User: The target is the MT0933-like antitoxin protein from Actinopolymorpha.

Target sequence: MQIQKQQVVDFLNQHGQSDKAQAVSQHLPDTIDTDKHADQLKQHGVDPSQLTQGGLGDAAKDVGGKLGL

Starting nanobody, numbered sequentially along the chain: QVQLQESGGGLVQAGGSLRLSCAASGRTSSRYAAGWFRKAPGKEREFVAAINYNDGRIYYADSVKGRFAFSRDNAKNTVYLQMNSLKPEDTAVYYCVANYLVLDSSGRVGFRKYWGQGTQVTVSS

In silico complex, binder last:
């Protein structure tokens, strides 16, 4: 799935993790692909895997897949 | 933890309208995508509609384009599905789904997907 770097940085700052936010800002591309950038994410305290609670099973292949839905 | 609660389902005549709501509770400020799926007996899960919160783009399945409208109220952490011109084929349990950033117990950032329990929509002919 794809997520904007700034969204991760903002989340980390909001949760008192400013050192991690700065590391993510400096070392990851503006658009993060959780498959392509998995190793870089892990190095900076981001687990690239998605955990699901409840529902209809795995994410949809088509329209929802890029959003991780 | 996050909980999603769907509401607004019910019985409606063909050609009628319903509005579904999905309210999120818990740690709700880090949502980056949300959507609707539906499941009818004997059928596979079908994508209905979703939003990407990064750019605000909304996606629809072809079977509902022009009839269903997705909307949101960020202040209430709620998304909606306005369903117009309903057909018997739209009969299903409708599920809300959303993706969140979280901090886990080890202090790592993670990605979590949550489903609601579903709301029944029944369209009679």
């Amino acid at each position: 799935m794809q997520i904007q770097k700034q969204q991760v940085v903002d989340f980390l700052n909001q949760h008192g993790q400013s050192d991690k936010a700065q590391a993510v800002s400096q070392h990851l591309p503006d658009t993060i692909d959780t498959d392509k950038h998995a190793d870089q994410l892990k190095q900076h305290g981001v687990d690239p895997s998605q955990l699901t609670q409840g529902g209809l099973g795995d994410a949809a292949k088509d329209v929802g897949g890029k959003l991780g839905l | 933890q996050v909980q999603l609660q769907e509401s607004g389902g019910g019985l409606v005549q063909a050609g009628g309208s319903l509005r579904l709501s999905c309210a999120a509770s818990g740690r709700t400020s880090s949502r980056y995508a949300a959507g609707w799926f539906r499941k009818a007996p004997g059928k596979e899960r079908e994508f209905v509609a979703a939003i990407n919160y990064n750019d605000g783009r909304i996606y629809y399945a072809d079977s509902v384009k022009g009839r269903f409208a997705f909307s949101r109220d960020n202040a209430k952490n709620t998304v909606y599905l306005q369903m117009n011109s309903l057909k018997p084929e739209d009969t299903a349990v409708y599920y809300c789904v959303a993706n969140y950033l979280v901090l886990d117990s080890s202090g790592r950032v993670g990605f979590r997907k949550y489903w609601g329990q579903g709301t029944q929509v029944t369209v009679s002919s």

Expert: All structures here are computed, and every effect on binding is a prediction drawn from them, not a measurement.

User: What happens if the binder takes Leu103 to Arg, Gly110 to Met and Tyr114 to Arg?

Expert: Computed binding goes down sharply, so the starting design remains the template, the best so far. Leu103 lies against target Phe11 and His15, Gly110 grazes target Asp47, and Tyr114 meets target Gln53. The variant cannot be placed reliably, so its contacts are unknown.

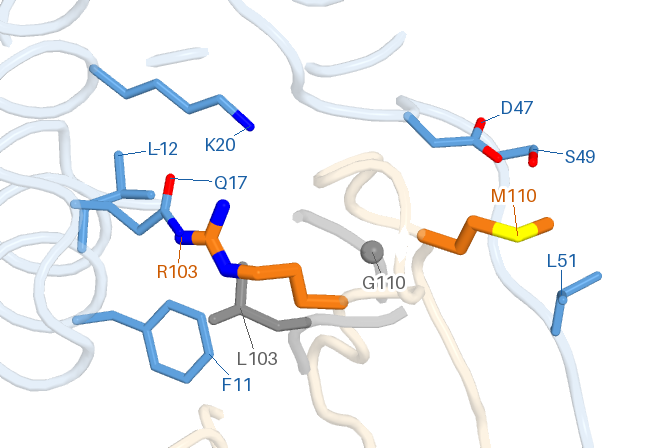
Leu103 to Arg and Gly110 to Met are overlaid on the earlier pose near target Phe11 and Asp47, with old side chains gray, new ones orange and target residues blue. Throughout, dashed lines are the polar contacts of just the one model drawn; the discussion ignores those that don't recur across predictions.

User: What about Tyr32 to Lys, Gly35 to Trp, Tyr59 to Trp and Asn99 to Leu?

Expert: This step is predicted to bind far worse, and its pose is uncertain. Leucine cannot reproduce Asn99's hydrogen bonds to target Gln50 and the backbone of Leu67 and Gly68. Trp35 might also crowd target Leu69, but neither cause is isolated.

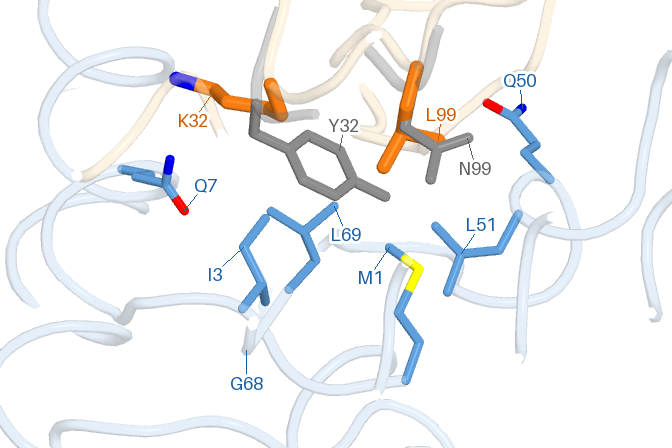
Tyr32 to Lys and Asn99 to Leu appear with target Met1, Ile3, Gln50 and Gly68.

User: And Arg108 to Lys, Val109 to Thr, Phe111 to Tyr and Arg112 to Gln?

Expert: The calculation strongly disfavors them. In the template, Val109 nestles among target Phe11, Leu12 and Val46, while Phe111's partners include target Met1, Ile3 and Pro48. Adding hydroxyls to such oily surroundings may be costly, though there is no dependable pose to check.

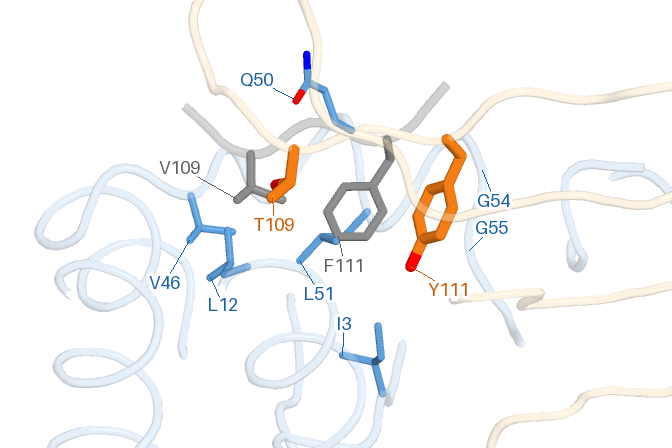
Phe111 to Tyr and Val109 to Thr are shown with target Ile3, Leu12, Val46 and Leu51.

User: What does Asn52 to Asp do alone?

Expert: It is predicted to bind better and becomes the template. Both side chains at this CDR2 position touch target Leu67, and binder Arg45 gains a hydrogen bond to the backbone of target Gly57. The local contacts do not explain the improvement.

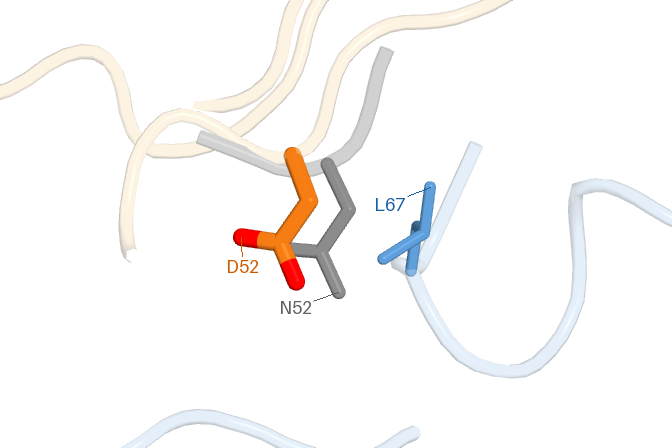
Asn52 to Asp sits beside target Leu67.

User: How about Thr28 to Asn, Ser30 to Tyr and Tyr53 to Trp?

Expert: Computed binding goes down. Tyr30 adds target Gln7 to the existing Phe11 contact, while Asn28 and Trp53 only brush the target. In CDR3, Val109 loses its backbone hydrogen bond with target Gly45 and Phe111 leaves target Asp47, which may outweigh the gains.

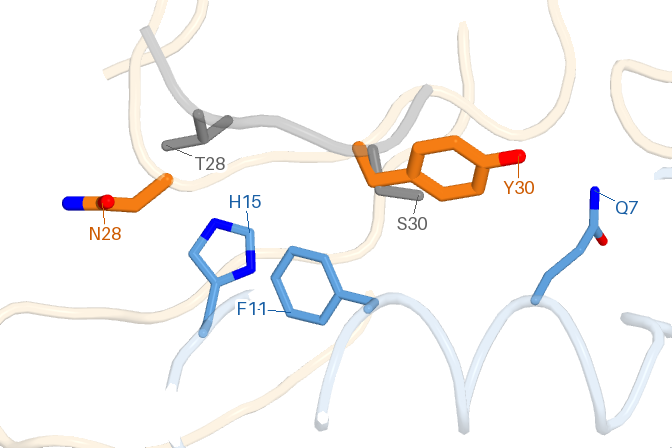
Ser30 to Tyr and Thr28 to Asn appear with target Gln7, Phe11 and His15.

User: What follows from Ala34 to Val, Tyr59 to Lys, Ala98 to Leu and Gly110 to Phe?

Expert: They are predicted to destabilize the complex greatly. Both alanines graze target Leu69, but their larger replacements make no lasting contact. Position 59 shifts from target Leu67 to Leu69, and Phe110 rests on target Asp47. Binder Ala33 and Phe47 lose hydrophobic contacts, suggesting a poorer fit around the target's C-terminal end.

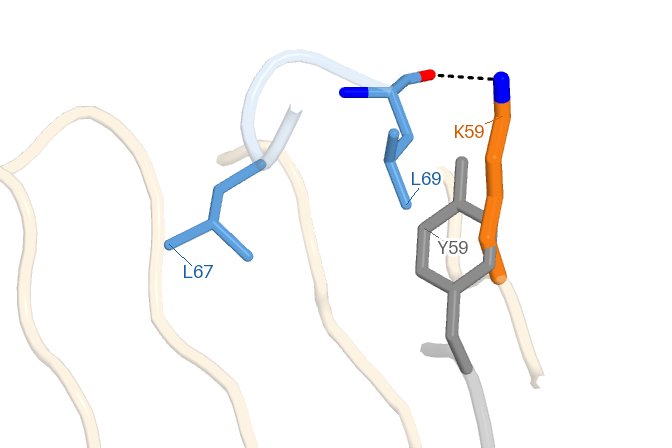
Tyr59 to Lys is drawn with target Leu67 and Leu69.

User: And Arg31 to Ser, Tyr32 to Ser and Val109 to Leu?

Expert: This variant is much less likely to bind, by the model, and finds no trustworthy placement. Arg31 has no regular partner to lose, but Ser32 removes the ring covering target Met1 and Ile3, and Leu109 adds bulk where valine meets target Phe11, Leu12 and Val46.

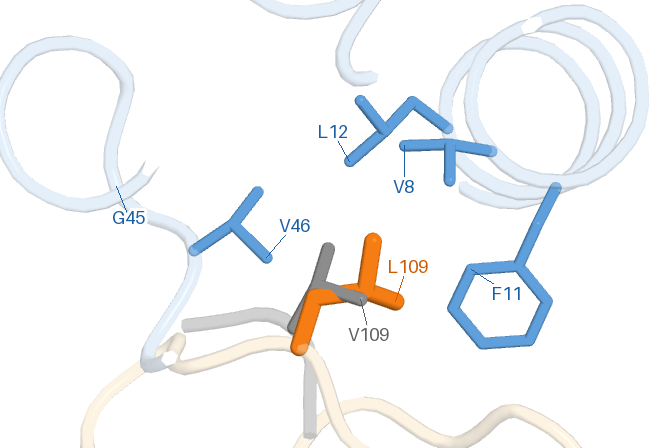
Val109 to Leu is shown among target Phe11, Leu12 and Val46.

User: What if Val109 to Leu comes with Tyr32 to Leu and Ala33 to Ser?

Expert: Predicted binding is again far worse. Ser33 gains a hydrogen bond to the backbone of target Leu67, but Leu32 only skims target Met1, Ile3 and Gln7. Leu109 keeps valine's hydrophobic partners while losing the backbone bond with target Gly45, and binder Arg45 comes away from target Leu56.

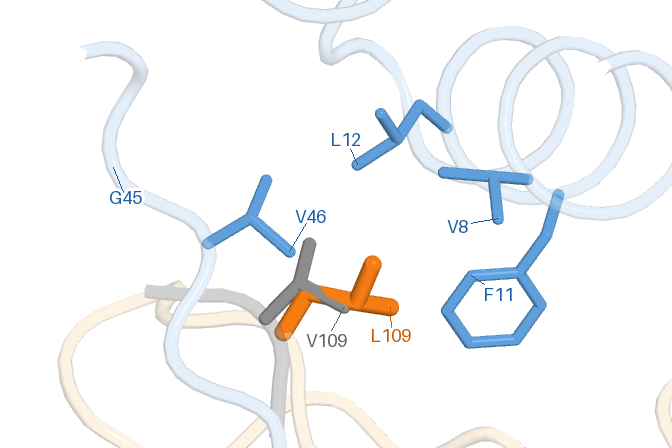
Val109 to Leu appears with target Phe11, Gly45 and Val46.

User: How do Ser29 to Thr, Tyr32 to Ile, Tyr59 to His and Leu103 to Trp fare?

Expert: Computed binding is about unchanged, so the template stays. Trp103 extends its reach to target Leu12 and Gln17, Ile32 gives up target Met1, and His59 trades target Leu67 for Val63. Position 29 stays clear of the target. Gains and losses may cancel.

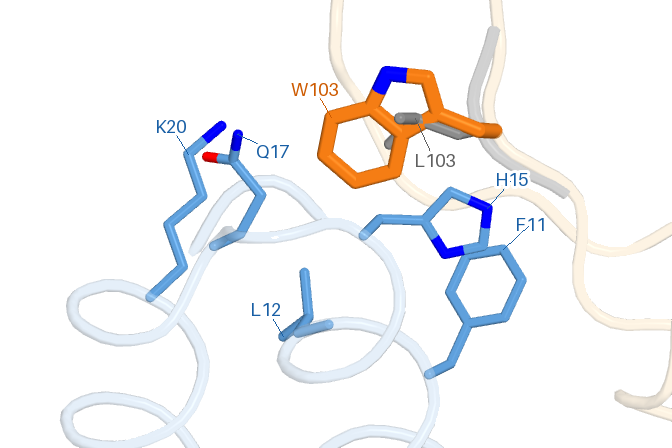
Leu103 to Trp is shown with target Phe11, Leu12, His15 and Gln17.

User: What about Gly110 to Leu by itself?

Expert: It is strongly disfavored by the calculation. Leucine turns a light touch on target Asp47 into packing, and binder Arg108 forms a salt bridge there. However, binder Asn99 and Lys113 both lose target Gln50, so the added bulk may unsettle the rest of CDR3 in this template.

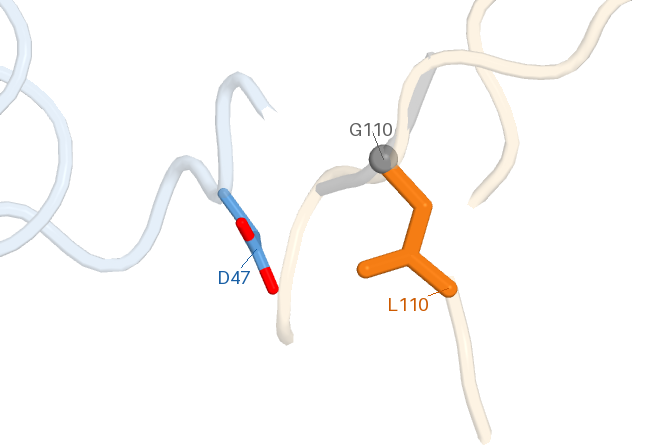
Gly110 to Leu lies beside target Asp47.

User: And Thr28 to Asn, Ser30 to Tyr, Tyr32 to Leu and Phe111 to Ile?

Expert: Together they are predicted to stabilize the complex, and all four enter the template. In CDR1, Asn28 reaches target His15, Tyr30 covers target Gln7 and Phe11, and Leu32 meets target Ile3 and Gln7. Ile111 sheds most of phenylalanine's packing but keeps target Pro48 and the backbone bond with Leu51. The three CDR1 swaps also occur in disfavored steps, so their company seems to matter, and no single swap earns the credit.

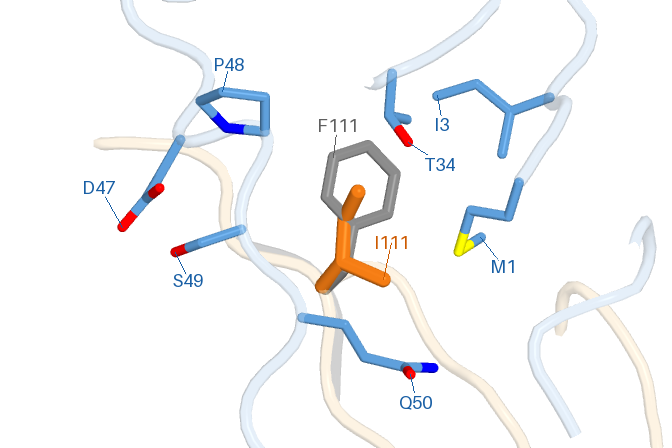
Phe111 to Ile is drawn with target Met1, Ile3, Pro48 and Gln50.

User: What does Arg108 to Lys do on its own?

Expert: Predicted binding holds about level, and the template keeps arginine. Neither side chain has a steady partner on the target here, and the positive charge is preserved, which plausibly explains the indifference.

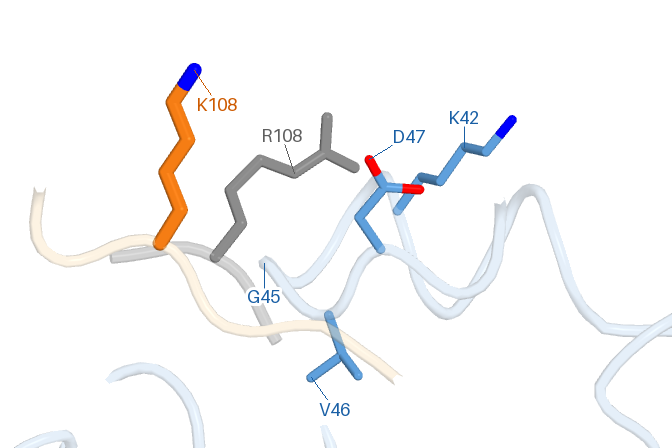
Arg108 to Lys appears with target Lys42, Gly45 and Asp47.

User: And Val109 to Leu alone?

Expert: Computed binding falls steeply. Leucine still touches target Phe11 and Val46 but loses Leu12 and the backbone bond with Asp47, while binder Ile111 loses target Pro48. Both side chains are hydrophobic, so shape is the likely issue: compact, beta-branched valine suits an extended backbone paired with the target. This swap may also contribute to the earlier drops that include it.

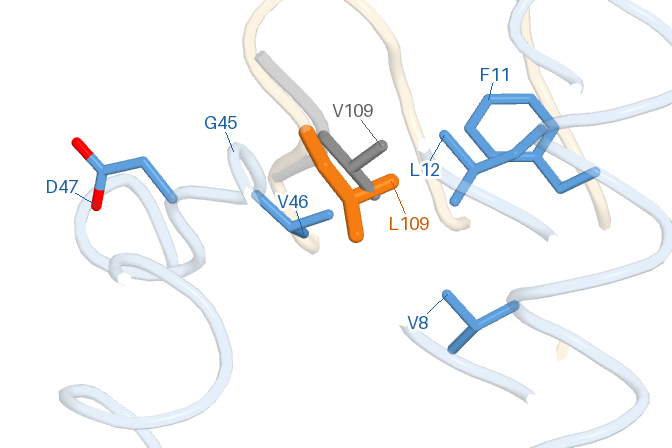
Val109 to Leu is shown with target Phe11, Leu12, Val46 and Asp47.

User: What happens with Arg57 to Glu, Gly107 to Glu and Gly110 to Leu?

Expert: The design is predicted to bind better and becomes the template. Position 57 remains out of contact, Glu107 keeps glycine's backbone hydrogen bond to target Lys20, and Leu110 presses on target Asp47. Binder Lys113 and Trp115 gain hydrogen bonds to the target backbone. Leu110 alone is strongly disfavored on an earlier template, so the glutamates or intervening swaps, such as neighboring Ile111, may change its effect.

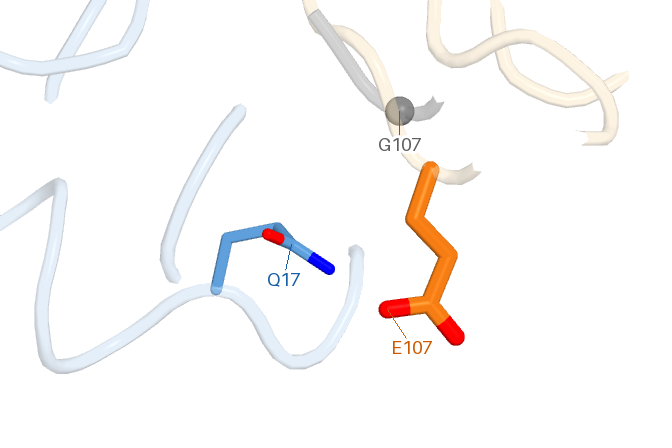
Gly107 to Glu is drawn near target Gln17.

User: How about Ser29 to Gly, Gly35 to Leu, Asp52 to Ser and Leu101 to Arg?

Expert: By the model, binding becomes far less likely, with no reliable pose. In this template Asp52 forms a salt bridge with target Lys66, which serine cannot do. Arg101 would also bring charge to where leucine touches the nonpolar target Val8 and Phe11. Either could contribute.

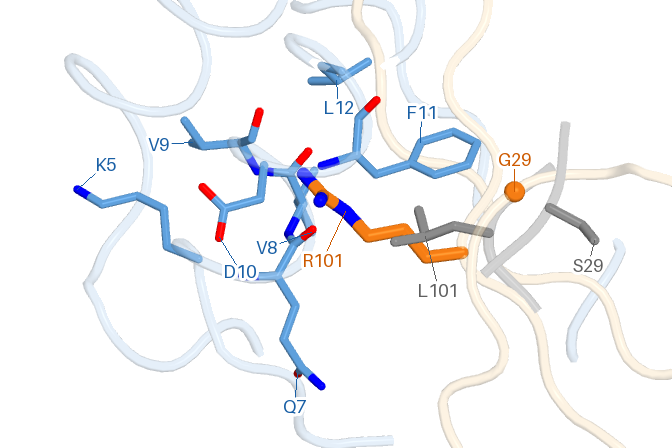
Leu101 to Arg and Ser29 to Gly are overlaid on the earlier pose near target Gln7, Val8 and Phe11.

User: And Tyr59 to Arg, Leu101 to Phe, Glu107 to Lys and Arg112 to Thr?

Expert: This step is predicted to bind worse, so the template stands. Tyr59 lies on target Val63 and Leu67 and hydrogen-bonds to Lys66, whereas arginine puts a like charge beside that lysine. Thr112 loses the hydrogen bond to target Gln50, and position 107's backbone bond moves from target Lys20 to Gln17. Phe101 adds target Ile3 and Gln7, apparently without compensating.

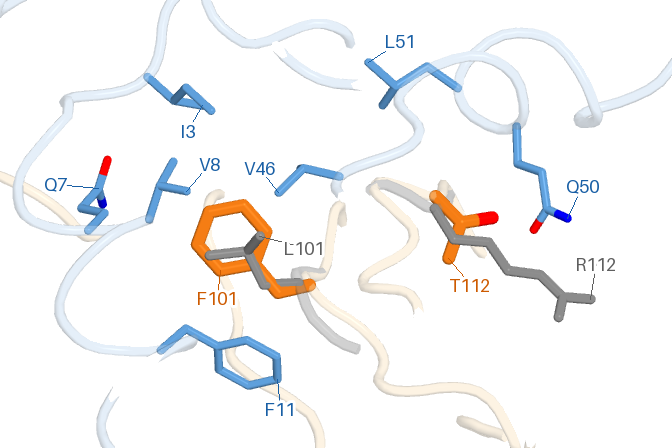
Leu101 to Phe and Arg112 to Thr appear with target Val8, Phe11, Gln50 and Leu51.

User: Which design comes out best overall?

Expert: The template with Asn28, Tyr30, Leu32, Asp52, Glu57, Glu107, Leu110 and Ile111. It is predicted to bind far better than the start, with a confidently modeled interface.

Its sequence: QVQLQESGGGLVQAGGSLRLSCAASGRNSYRLAAGWFRKAPGKEREFVAAIDYNDGEIYYADSVKGRFAFSRDNAKNTVYLQMNSLKPEDTAVYYCVANYLVLDSSERVLIRKYWGQGTQVTVSS

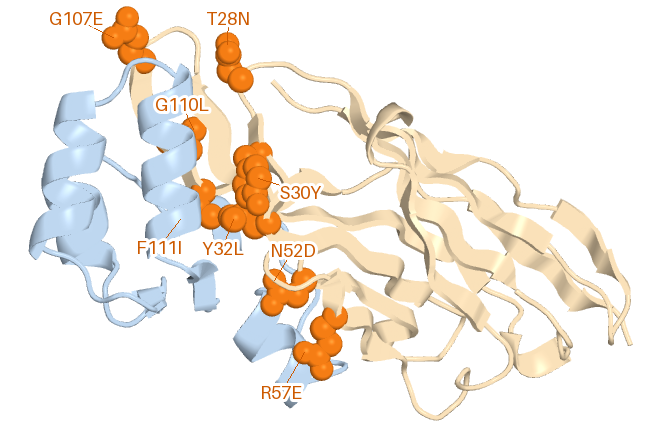
The whole final complex shows the target in pale blue and the binder in pale orange, with side chains that differ from the start as orange spheres.

User: What does this target want from a binder?

Expert: The predictions favor a CDR3 whose backbone at 109, 111 and 113 pairs with target Asp47, Gln50 and Leu51. The clearest side-chain preference is valine at 109, against target Phe11, Leu12 and Val46. Binder Tyr30, Leu32, Leu101 and Leu103 give the target's N-terminal region aromatic and aliphatic cover, though none is tested alone.

Toward the target's C-terminus, the favored design offers nonpolar Ala33, Phe37, Phe47 and Val97, a hydrogen-bonding Asn99, and an acidic Asp52 that joins Tyr59 at target Lys66.

The predictions argue against leucine at 109 and, less directly because those swaps come in groups, against positive charge at 59, 101 or 103 and bulk at 35. They also caution that added contact need not improve binding, and that a swap like Gly110 to Leu has to be judged together with the rest of the design.